The target is an N-acetylneuraminate synthase family protein from bacteria.

Target sequence: SFYRERERAKDLVIYACTSGYPVAAEDVCLLEIGRLMEEFGPEVRGVGFSGHHLGISTDIAALTVGRMHELAGHGRFTHVERHFTLDRTWKGTDHAASLEPDGLRRLCRDIGGVDLTINSKWQDILPVEQVQRDKLKWVAERHGALSAGREPRRANR

Starting binder sequence: MRKEDVIFNGDDIEVTVDDNRIVVRRRGDEIEITYRTRDIPITVFSIDADRISDEDIIKLAETILAAAA

Here is the predicted structure of the unmutated complex.
């Protein structure tokens, strides 16, 4: 029945993936992540992106698309997948878009780092910003007013 | 690398580095990397699984840790 099908789907991770190796940039189709998440995300364990492209910047963009769809209530984005080899000069047909250890290191670093940036300010002026605002106010008071528009027009929440 | 940072389970190996900041697991031809800061595992499929030893996984974990320094 539909209930048993939904229980099996909760163990499933489905991937946005363009068949081919390597895949040209125009064929990567990052927005397929969103289509899968909208259509299947609430029913599956997760949606992932399986990249066959060169470089790692597209994987980072895939994370951002996935996180936006999570915030929209379209299920979860849970996996970034790539092919891997210790040495791309080894014999094989799939090595061209495979990561080597240093490429995997960079991907791990950048996924983790960029994921931290995917948030909103928790208040209108963050504490780190207050130091610069205090410096500008001091300069304005000492040497006369700077132009209007440097100070927020609304009170904090 | 301390020996309690490496766990074997049959043919599988799990390496924990930087006090659980990074966990690298090899299960067959799949290598999963988990960063503590977010719960997105990065999964790779090795096309040369028969050439990747337990020592290579330990070295990979150390290489990934160097990026975090």
């Amino acid at each position: 029945s539909f209930y048993r099908e939904r229980e099996r789907a909760k163990d499933l991770v489905i991937y946005a993936c363009t068949s081919g190796y390597p895949v040209a940039a125009e064929d990567v189709c990052l927005l397929e992540i969103g289509r899968l998440m909208e259509e299947f995300g609430p029913e599956v364990r997760g949606v992932g992106f399986s990249g066959h492209h060169l470089g790692i910047s597209t994987d980072i963009a895939a994370l951002t698309v996935g996180r936006m769809h999570e915030l929209a209530g379209h299920g979860r984005f849970t996996h970034v997948e790539r092919h891997f080899t210790l040495d791309r000069t080894w014999k094989g047909t799939d090595h061209a878009a495979s990561l080597e250890p240093d490429g995997l290191r960079r991907l791990c670093r950048d996924i983790g780092g960029v994921d931290l940036t995917i948030n909103s300010k928790w208040q209108d002026i963050l504490p780190v910003e207050q130091v610069q605002r205090d410096k500008l106010k001091w300069v304005a008071e000492r040497h006369g007013a700077l132009s209007a528009g440097r100070e927020p027009r609304r009170a904090n929440r | 690398m301390r020996k309690e940072d490496v766990i074997f389970n049959g043919d599988d190996i799990e390496v924990t580095v930087d006090d659980n900041r990074i966990v690298v697991r090899r299960r067959g031809d799949e290598i999963e990397i988990t960063y503590r800061t977010r719960d997105i595992p990065i999964t790779v499929f090795s096309i040369d699984a028969d050439r990747i030893s337990d020592e290579d996984i330990i070295k990979l974990a150390e290489t990934i840790l160097a990026a975090a320094a």

All structures and effects described here are a model's predictions, plausible but not verified by experiment.

## Variant 1

Compare the R38P, I42L, D56L variant with the reference, the best design so far (here the starting binder): which is predicted to bind more tightly?

The reference. Binder Pro38 cannot keep arginine's salt bridge to target Asp115. Binder Leu42 trades target Cys108 and Ile111 for Val80, while Leu56 still meets target Leu86. The lost charge pair or the altered hydrophobic fit could be responsible.

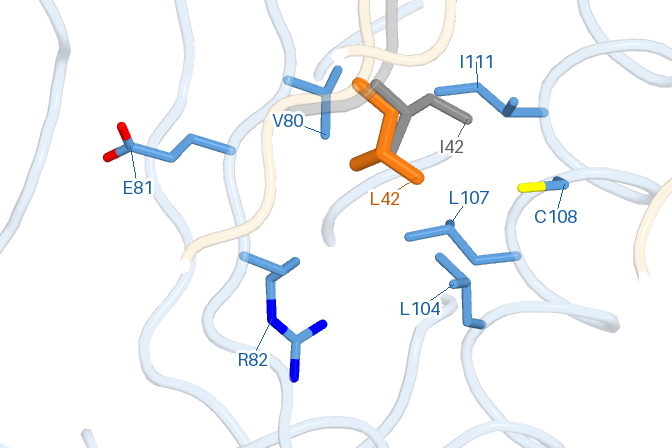
I42L near target Val80, Leu107, Cys108 and Ile111, with the old side chain gray, the new one orange and target residues blue. Only one of the repeated predictions is pictured each time, with dashes for its possible hydrogen bonds; the description keeps to bonds found in a majority of the models.

## Variant 2

Does the F45Y variant show enhanced predicted affinity?

No, it is comparable, so the reference stays. The side chain of this binder strand residue shifts from target Glu81 to His83, but its backbone hydrogen bonds to Arg82 and Phe84 persist, which may explain the tolerance.

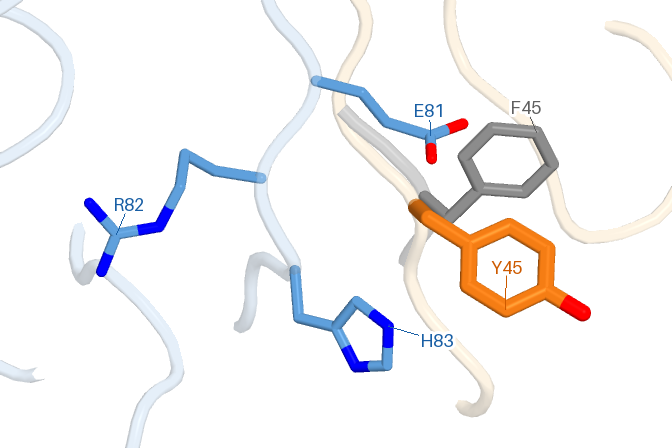
F45Y beside target Glu81, Arg82 and His83.

## Variant 3

Do I31P, R38N and F45L cost anything in predicted binding?

Yes, a great deal, and the model cannot place the binder reliably. The original side chains met target Phe84, Asp115 and Glu81, respectively. Proline may disrupt the binder's strand, but no swap is tested alone.

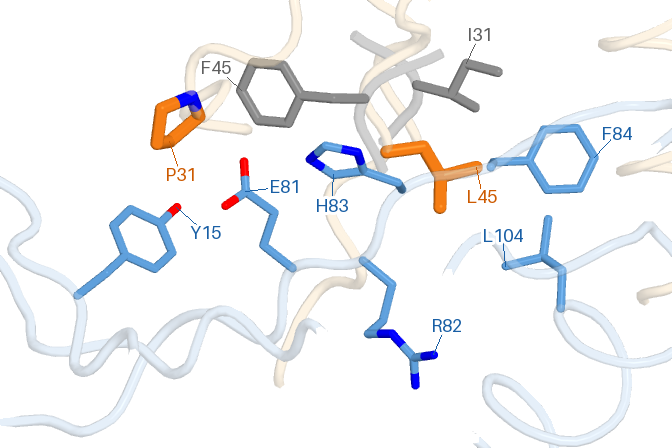
F45L and I31P with target Glu81, His83, Phe84 and Leu104.

## Variant 4

How do I31N, T37M and R51S alter predicted recognition of the target?

It worsens sharply, leaving the binding position uncertain. Binder Ile31 lay against target Phe84 and Arg51 against target Trp90, while Thr37 only grazed the surface. Short polar replacements at 31 and 51 plausibly cover those aromatic rings poorly.

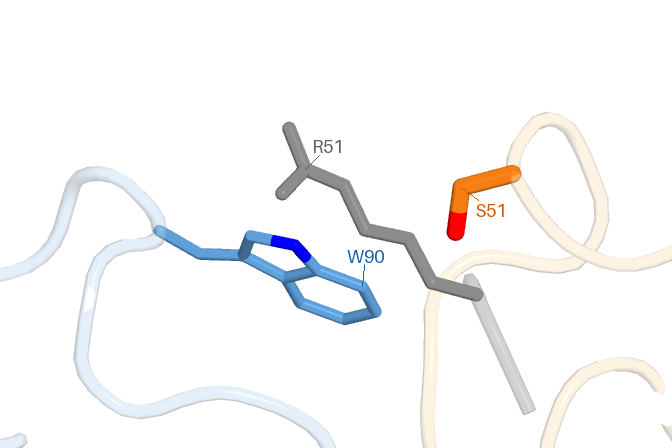
R51S near target Trp90, with the variant overlaid on the earlier design's pose.

## Variant 5

Do R38N, D48M and A67W improve predicted binding?

No, they make it worse. Binder Asn38 lacks the salt bridge to target Asp115, and Met48 gives up aspartate's hydrogen bond to target Thr85 and contact with Trp90. Binder Trp67 trades target Arg109 for Pro101. The lost polar bonds are plausible causes.

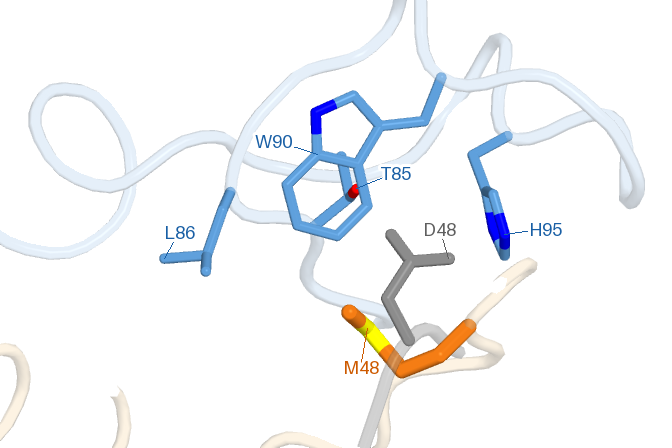
D48M near target Thr85, Trp90 and His95.

## Variant 6

Is the P41Q variant expected to bind less or more avidly than the reference?

Far more avidly, and it becomes the reference. Binder Pro41 rested against target His79; glutamine keeps that contact and adds backbone hydrogen bonds with target Thr78 and Val80. Proline has no backbone NH to donate, so removing it probably lets the two strands pair further. Binder Asp48 also gains a hydrogen bond to target His95.

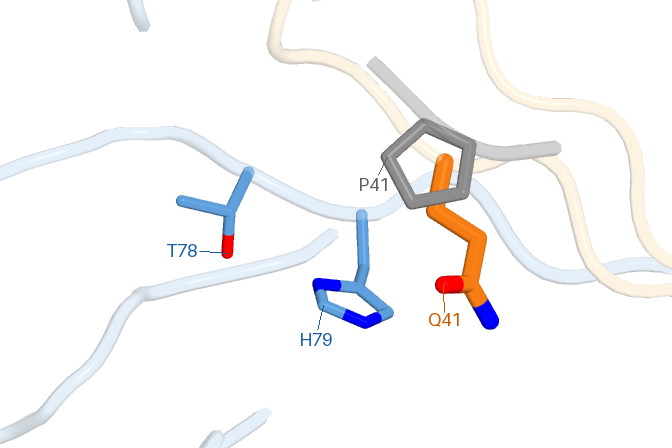
P41Q beside target Thr78 and His79.

## Variant 7

Which is predicted to bind more tightly, the T43I variant or the reference?

Neither; they look equivalent, and Thr43 stays. Binder Ile43 adds contact with target His79 and retains the backbone bonds to Val80 and Arg82. Both side chains are beta-branched and suit a strand, which may matter more than the extra contact.

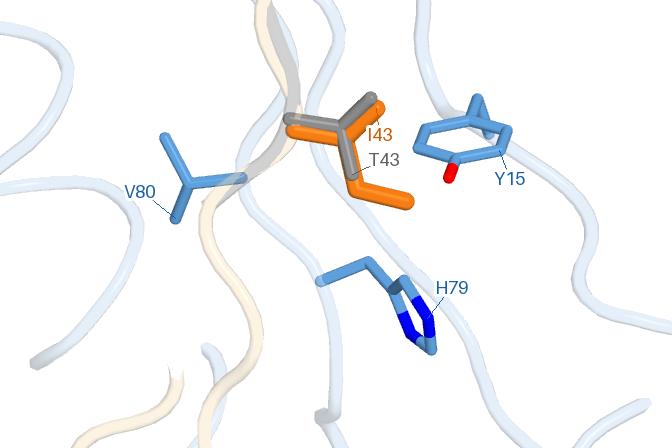
T43I near target Tyr15, His79 and Val80.

## Variant 8

Does the T37V, I42V, V44A variant show enhanced predicted affinity?

No, it is diminished. Binder Val37 moves from target Gly112 to Cys108 and Ile111, but Val42 loses target Leu107 and Ile111, and Ala44 loses target Arg82. The smaller strand side chains probably leave this largely hydrophobic surface underfilled.

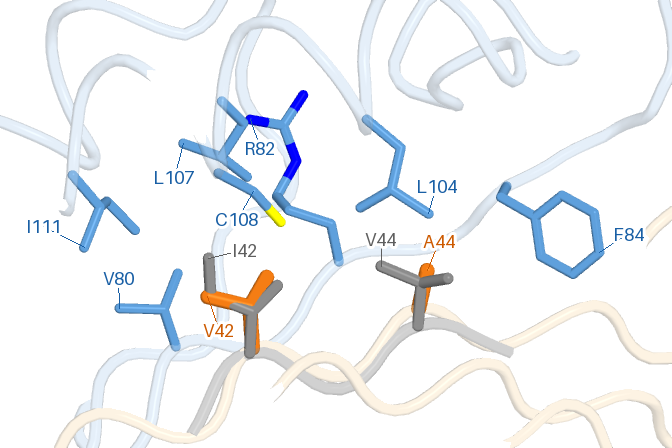
I42V and V44A facing target Arg82, Phe84, Leu107, Cys108 and Ile111.

## Variant 9

Do T43I, F45Y and D48E cost anything in predicted binding?

Yes, binding weakens, though the contacts do not explain why. The strand's backbone bonds persist, and binder Glu48 meets target Thr85, Trp90 and His95 as aspartate did. The first two swaps were each neutral alone, casting suspicion on the longer glutamate or on the combination.

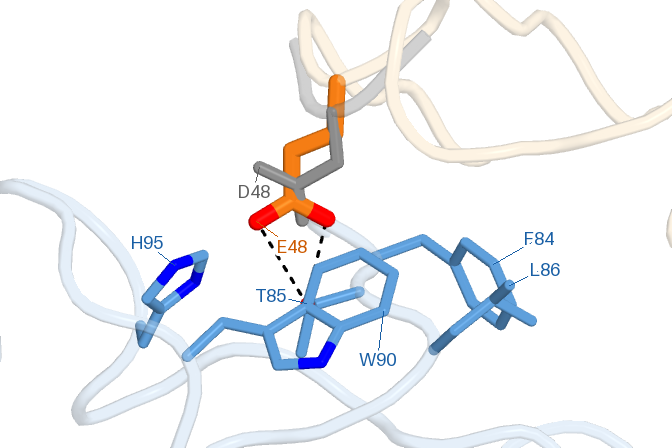
D48E among target Thr85, Trp90 and His95.

## Variant 10

How do I33Y, T43E and T63Y alter predicted recognition?

It worsens greatly. Binder Glu43 keeps its backbone bonds but brings negative charge near target Glu81, and Tyr33 trades target Phe84 for Cys108. Binder Tyr63 adds hydrogen bonds to target Asp102 and Arg105, yet repulsion or crowding may outweigh them.

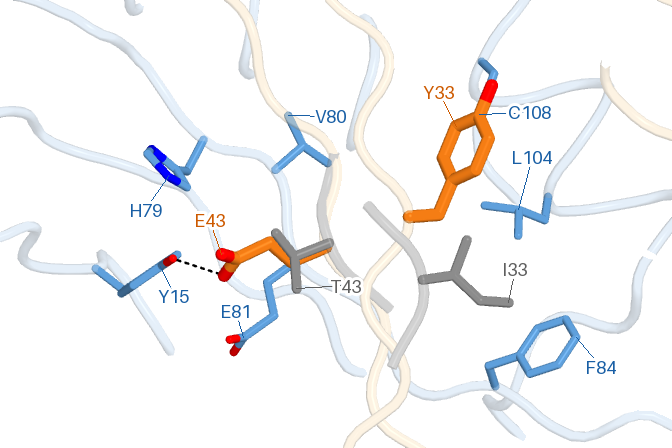
T43E and I33Y near target Glu81, Phe84, Leu104 and Cys108.

## Variant 11

Do I42N, R51S and A67R improve predicted binding?

No, they make it much worse, and no dependable complex emerges. In the reference arrangement, binder Asn42 would put a polar group against target Leu107, Cys108 and Ile111. Binder Ser51 would likely fall short of target Trp90, and Arg67 would face the similarly charged target Arg105. Any of these could contribute.

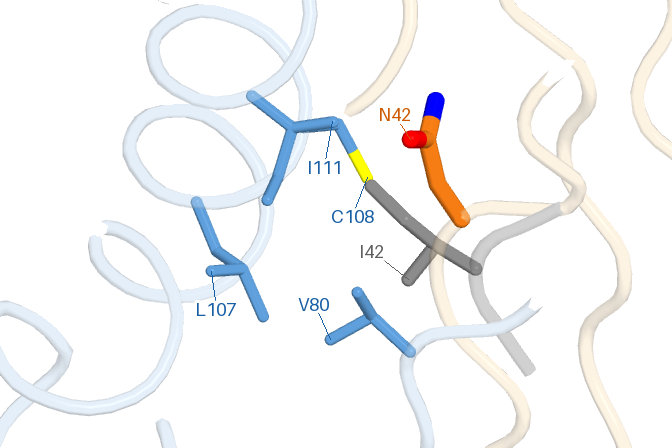
I42N near target Leu107, Cys108 and Ile111.

## Variant 12

Is the R38Y, I42V, R51Y variant expected to bind less or more avidly?

Less avidly. Binder Tyr38 exchanges the salt bridge to target Asp115 for contact with Gly112 and Leu116. Binder Val42 loses target Ile111, and Tyr51 leaves target Trp90 while keeping a hydrogen bond to the Lys91 backbone. Replacing Ile42 again accompanies a decline, though always alongside other swaps.

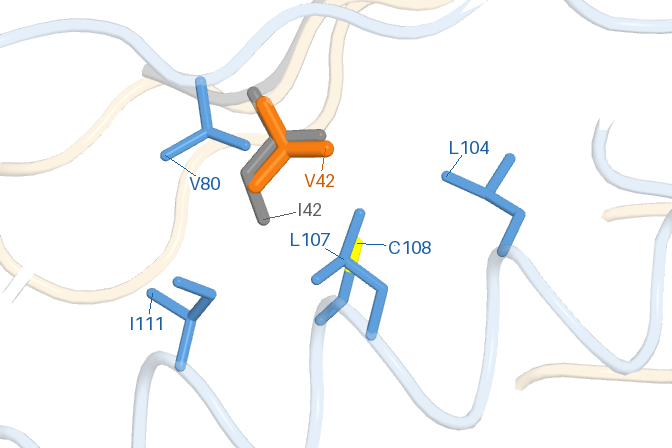
I42V facing target Leu107, Cys108 and Ile111.

## Variant 13

Which is predicted to bind more tightly, the S46W variant or the reference?

The reference, by far. Binder Ser46 hydrogen-bonds to the backbone of target Phe84. Tryptophan spreads over target Phe84, Thr85, Leu86 and Trp90 but loses that bond, and binder Asp48 loses its bonds to target Thr85 and His95. The large ring probably displaces the adjoining binder loop.

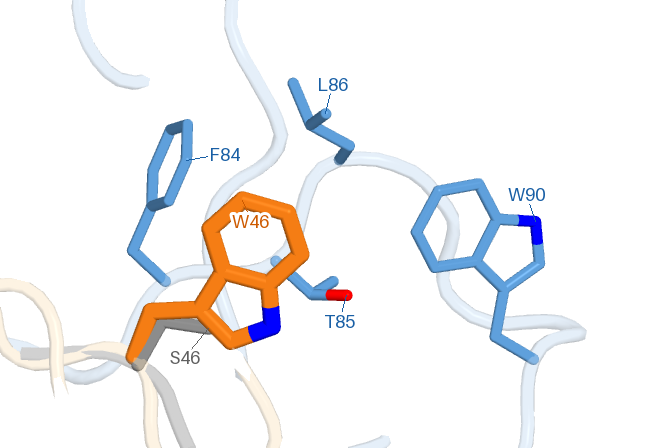
S46W against target Phe84, Thr85, Leu86 and Trp90.

## Variant 14

Does the D56Q variant show enhanced predicted affinity?

No, it is comparable, and Asp56 stays. Either side chain on the binder's helix touches target Leu86, so the negative charge seems unimportant. Binder Arg51 loses its hydrogen bond to target Lys91 without evident cost.

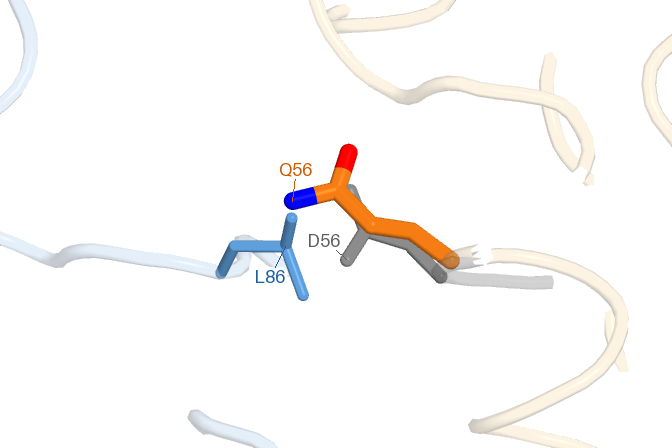
D56Q beside target Leu86.

## Variant 15

Does S46Y cost anything in predicted binding?

Yes, a great deal. Binder Tyr46 touches target Phe84 and Leu86 but forfeits serine's hydrogen bond. Although binder Ile47 gains a backbone bond to target Phe84, Ile52 and Asp56 both lose target Leu86. As with tryptophan, the site appears too tight for a ring.

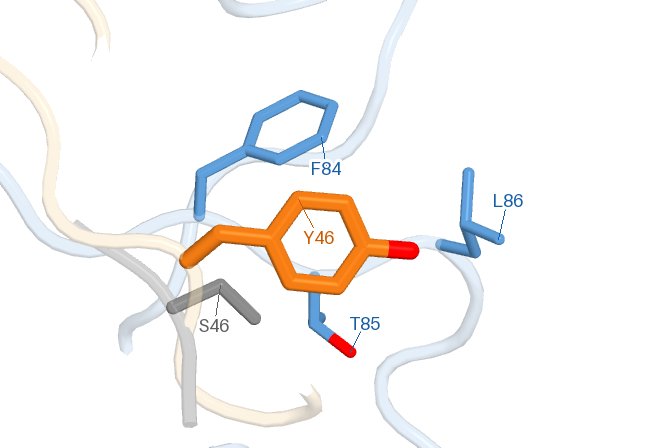
S46Y near target Phe84, Thr85 and Leu86.

## Variant 16

How do N20K, F45Y and T63L alter predicted recognition?

It improves, and all three swaps enter the reference. Binder position 20 makes no lasting target contact before or after, and Tyr45 keeps phenylalanine's contacts. On the helix, binder Leu63 adds target Pro101 to the existing Arg105 contact, while Leu60 gains target Leu104. Better hydrophobic packing is a plausible cause, but T63L is not tested alone.

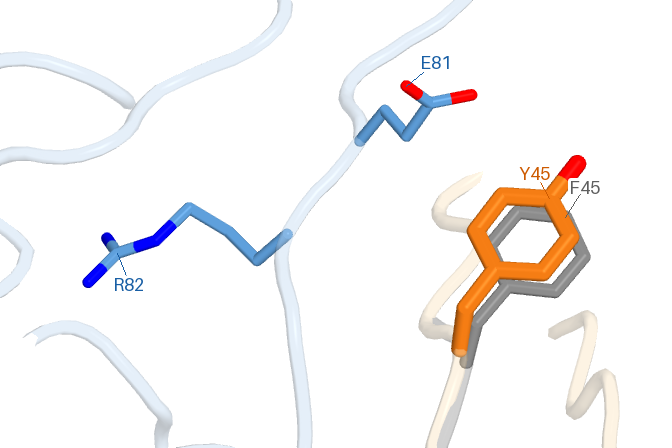
F45Y beside target Glu81 and Arg82.

## Variant 17

Do Y35V, I40W and R51I improve predicted binding?

No, they make it worse. Binder Val35 still meets target Cys108, and Ile51 still meets target Trp90. Binder Trp40, however, leaves target Phe77, Thr78 and His79 for Cys108 and Gly112, keeping Ile111. Losing hold at this end of the strand may explain the decline.

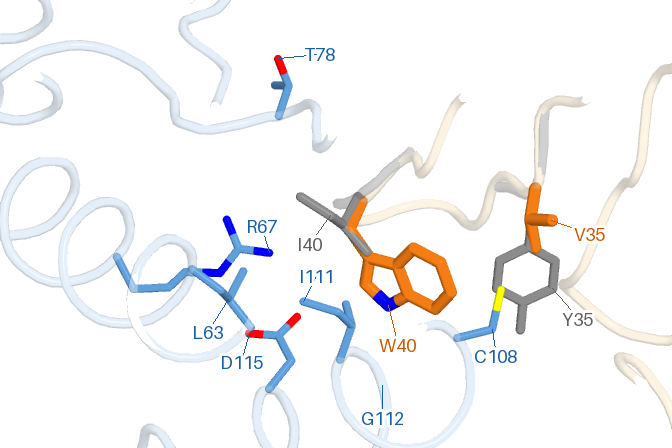
I40W and Y35V near target Thr78, Cys108, Ile111 and Gly112.

## Variant 18

Is the L60F variant expected to bind less or more avidly?

Less avidly. Binder Leu60 sits among target Phe84, Pro101 and Leu104. Phenylalanine trades Leu104 for Leu86, and binder Leu63 loses target Pro101. The flat, larger ring seems to fit this hydrophobic patch less well.

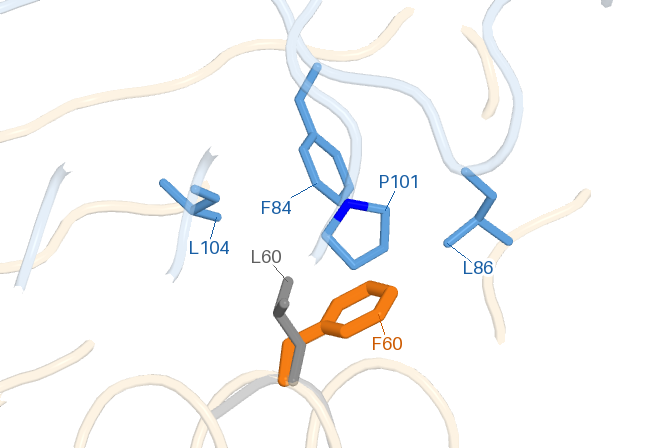
L60F among target Phe84, Leu86, Pro101 and Leu104.

## What the predictions favor

The best design is variant 16, carrying N20K, P41Q, F45Y and T63L. It is predicted to bind far better than the starting binder, with a confidently modelled interface.

Final binder sequence: MRKEDVIFNGDDIEVTVDDKRIVVRRRGDEIEITYRTRDIQITVYSIDADRISDEDIIKLAELILAAAA

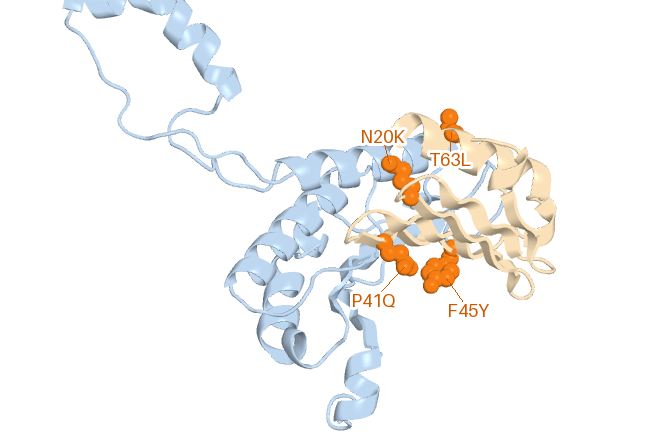
The final complex, with the target pale blue, the binder pale orange and side chains that differ from the start as orange spheres.

The predictions favor a binder strand whose positions 41, 43 and 45 pair through the backbone with target Thr78, Val80, Arg82 and Phe84. Position 41 does much better with glutamine than proline, probably because its backbone is free to bond. Position 43 accepts threonine or isoleucine, and 45 phenylalanine or tyrosine.

Beside that strand, the models favor aliphatic side chains of the right size. Binder Ile40, Ile42 and Val44 cover a surface including target Phe77, Phe84, Leu104, Leu107, Cys108 and Ile111, while helix residues Leu60, Leu63 and Ile64 cover target Pro101 through Cys108. Near the target's Phe84 to His95 loop, the preference is for small, polar Ser46 and, less certainly, Asp48.

The clearest things to avoid are proline at binder position 41 and aromatic rings at 46 or 60. Combined swaps also caution against smaller or polar residues at 42, tryptophan at 40, negative charge at 43, and replacing Arg38 or Arg51.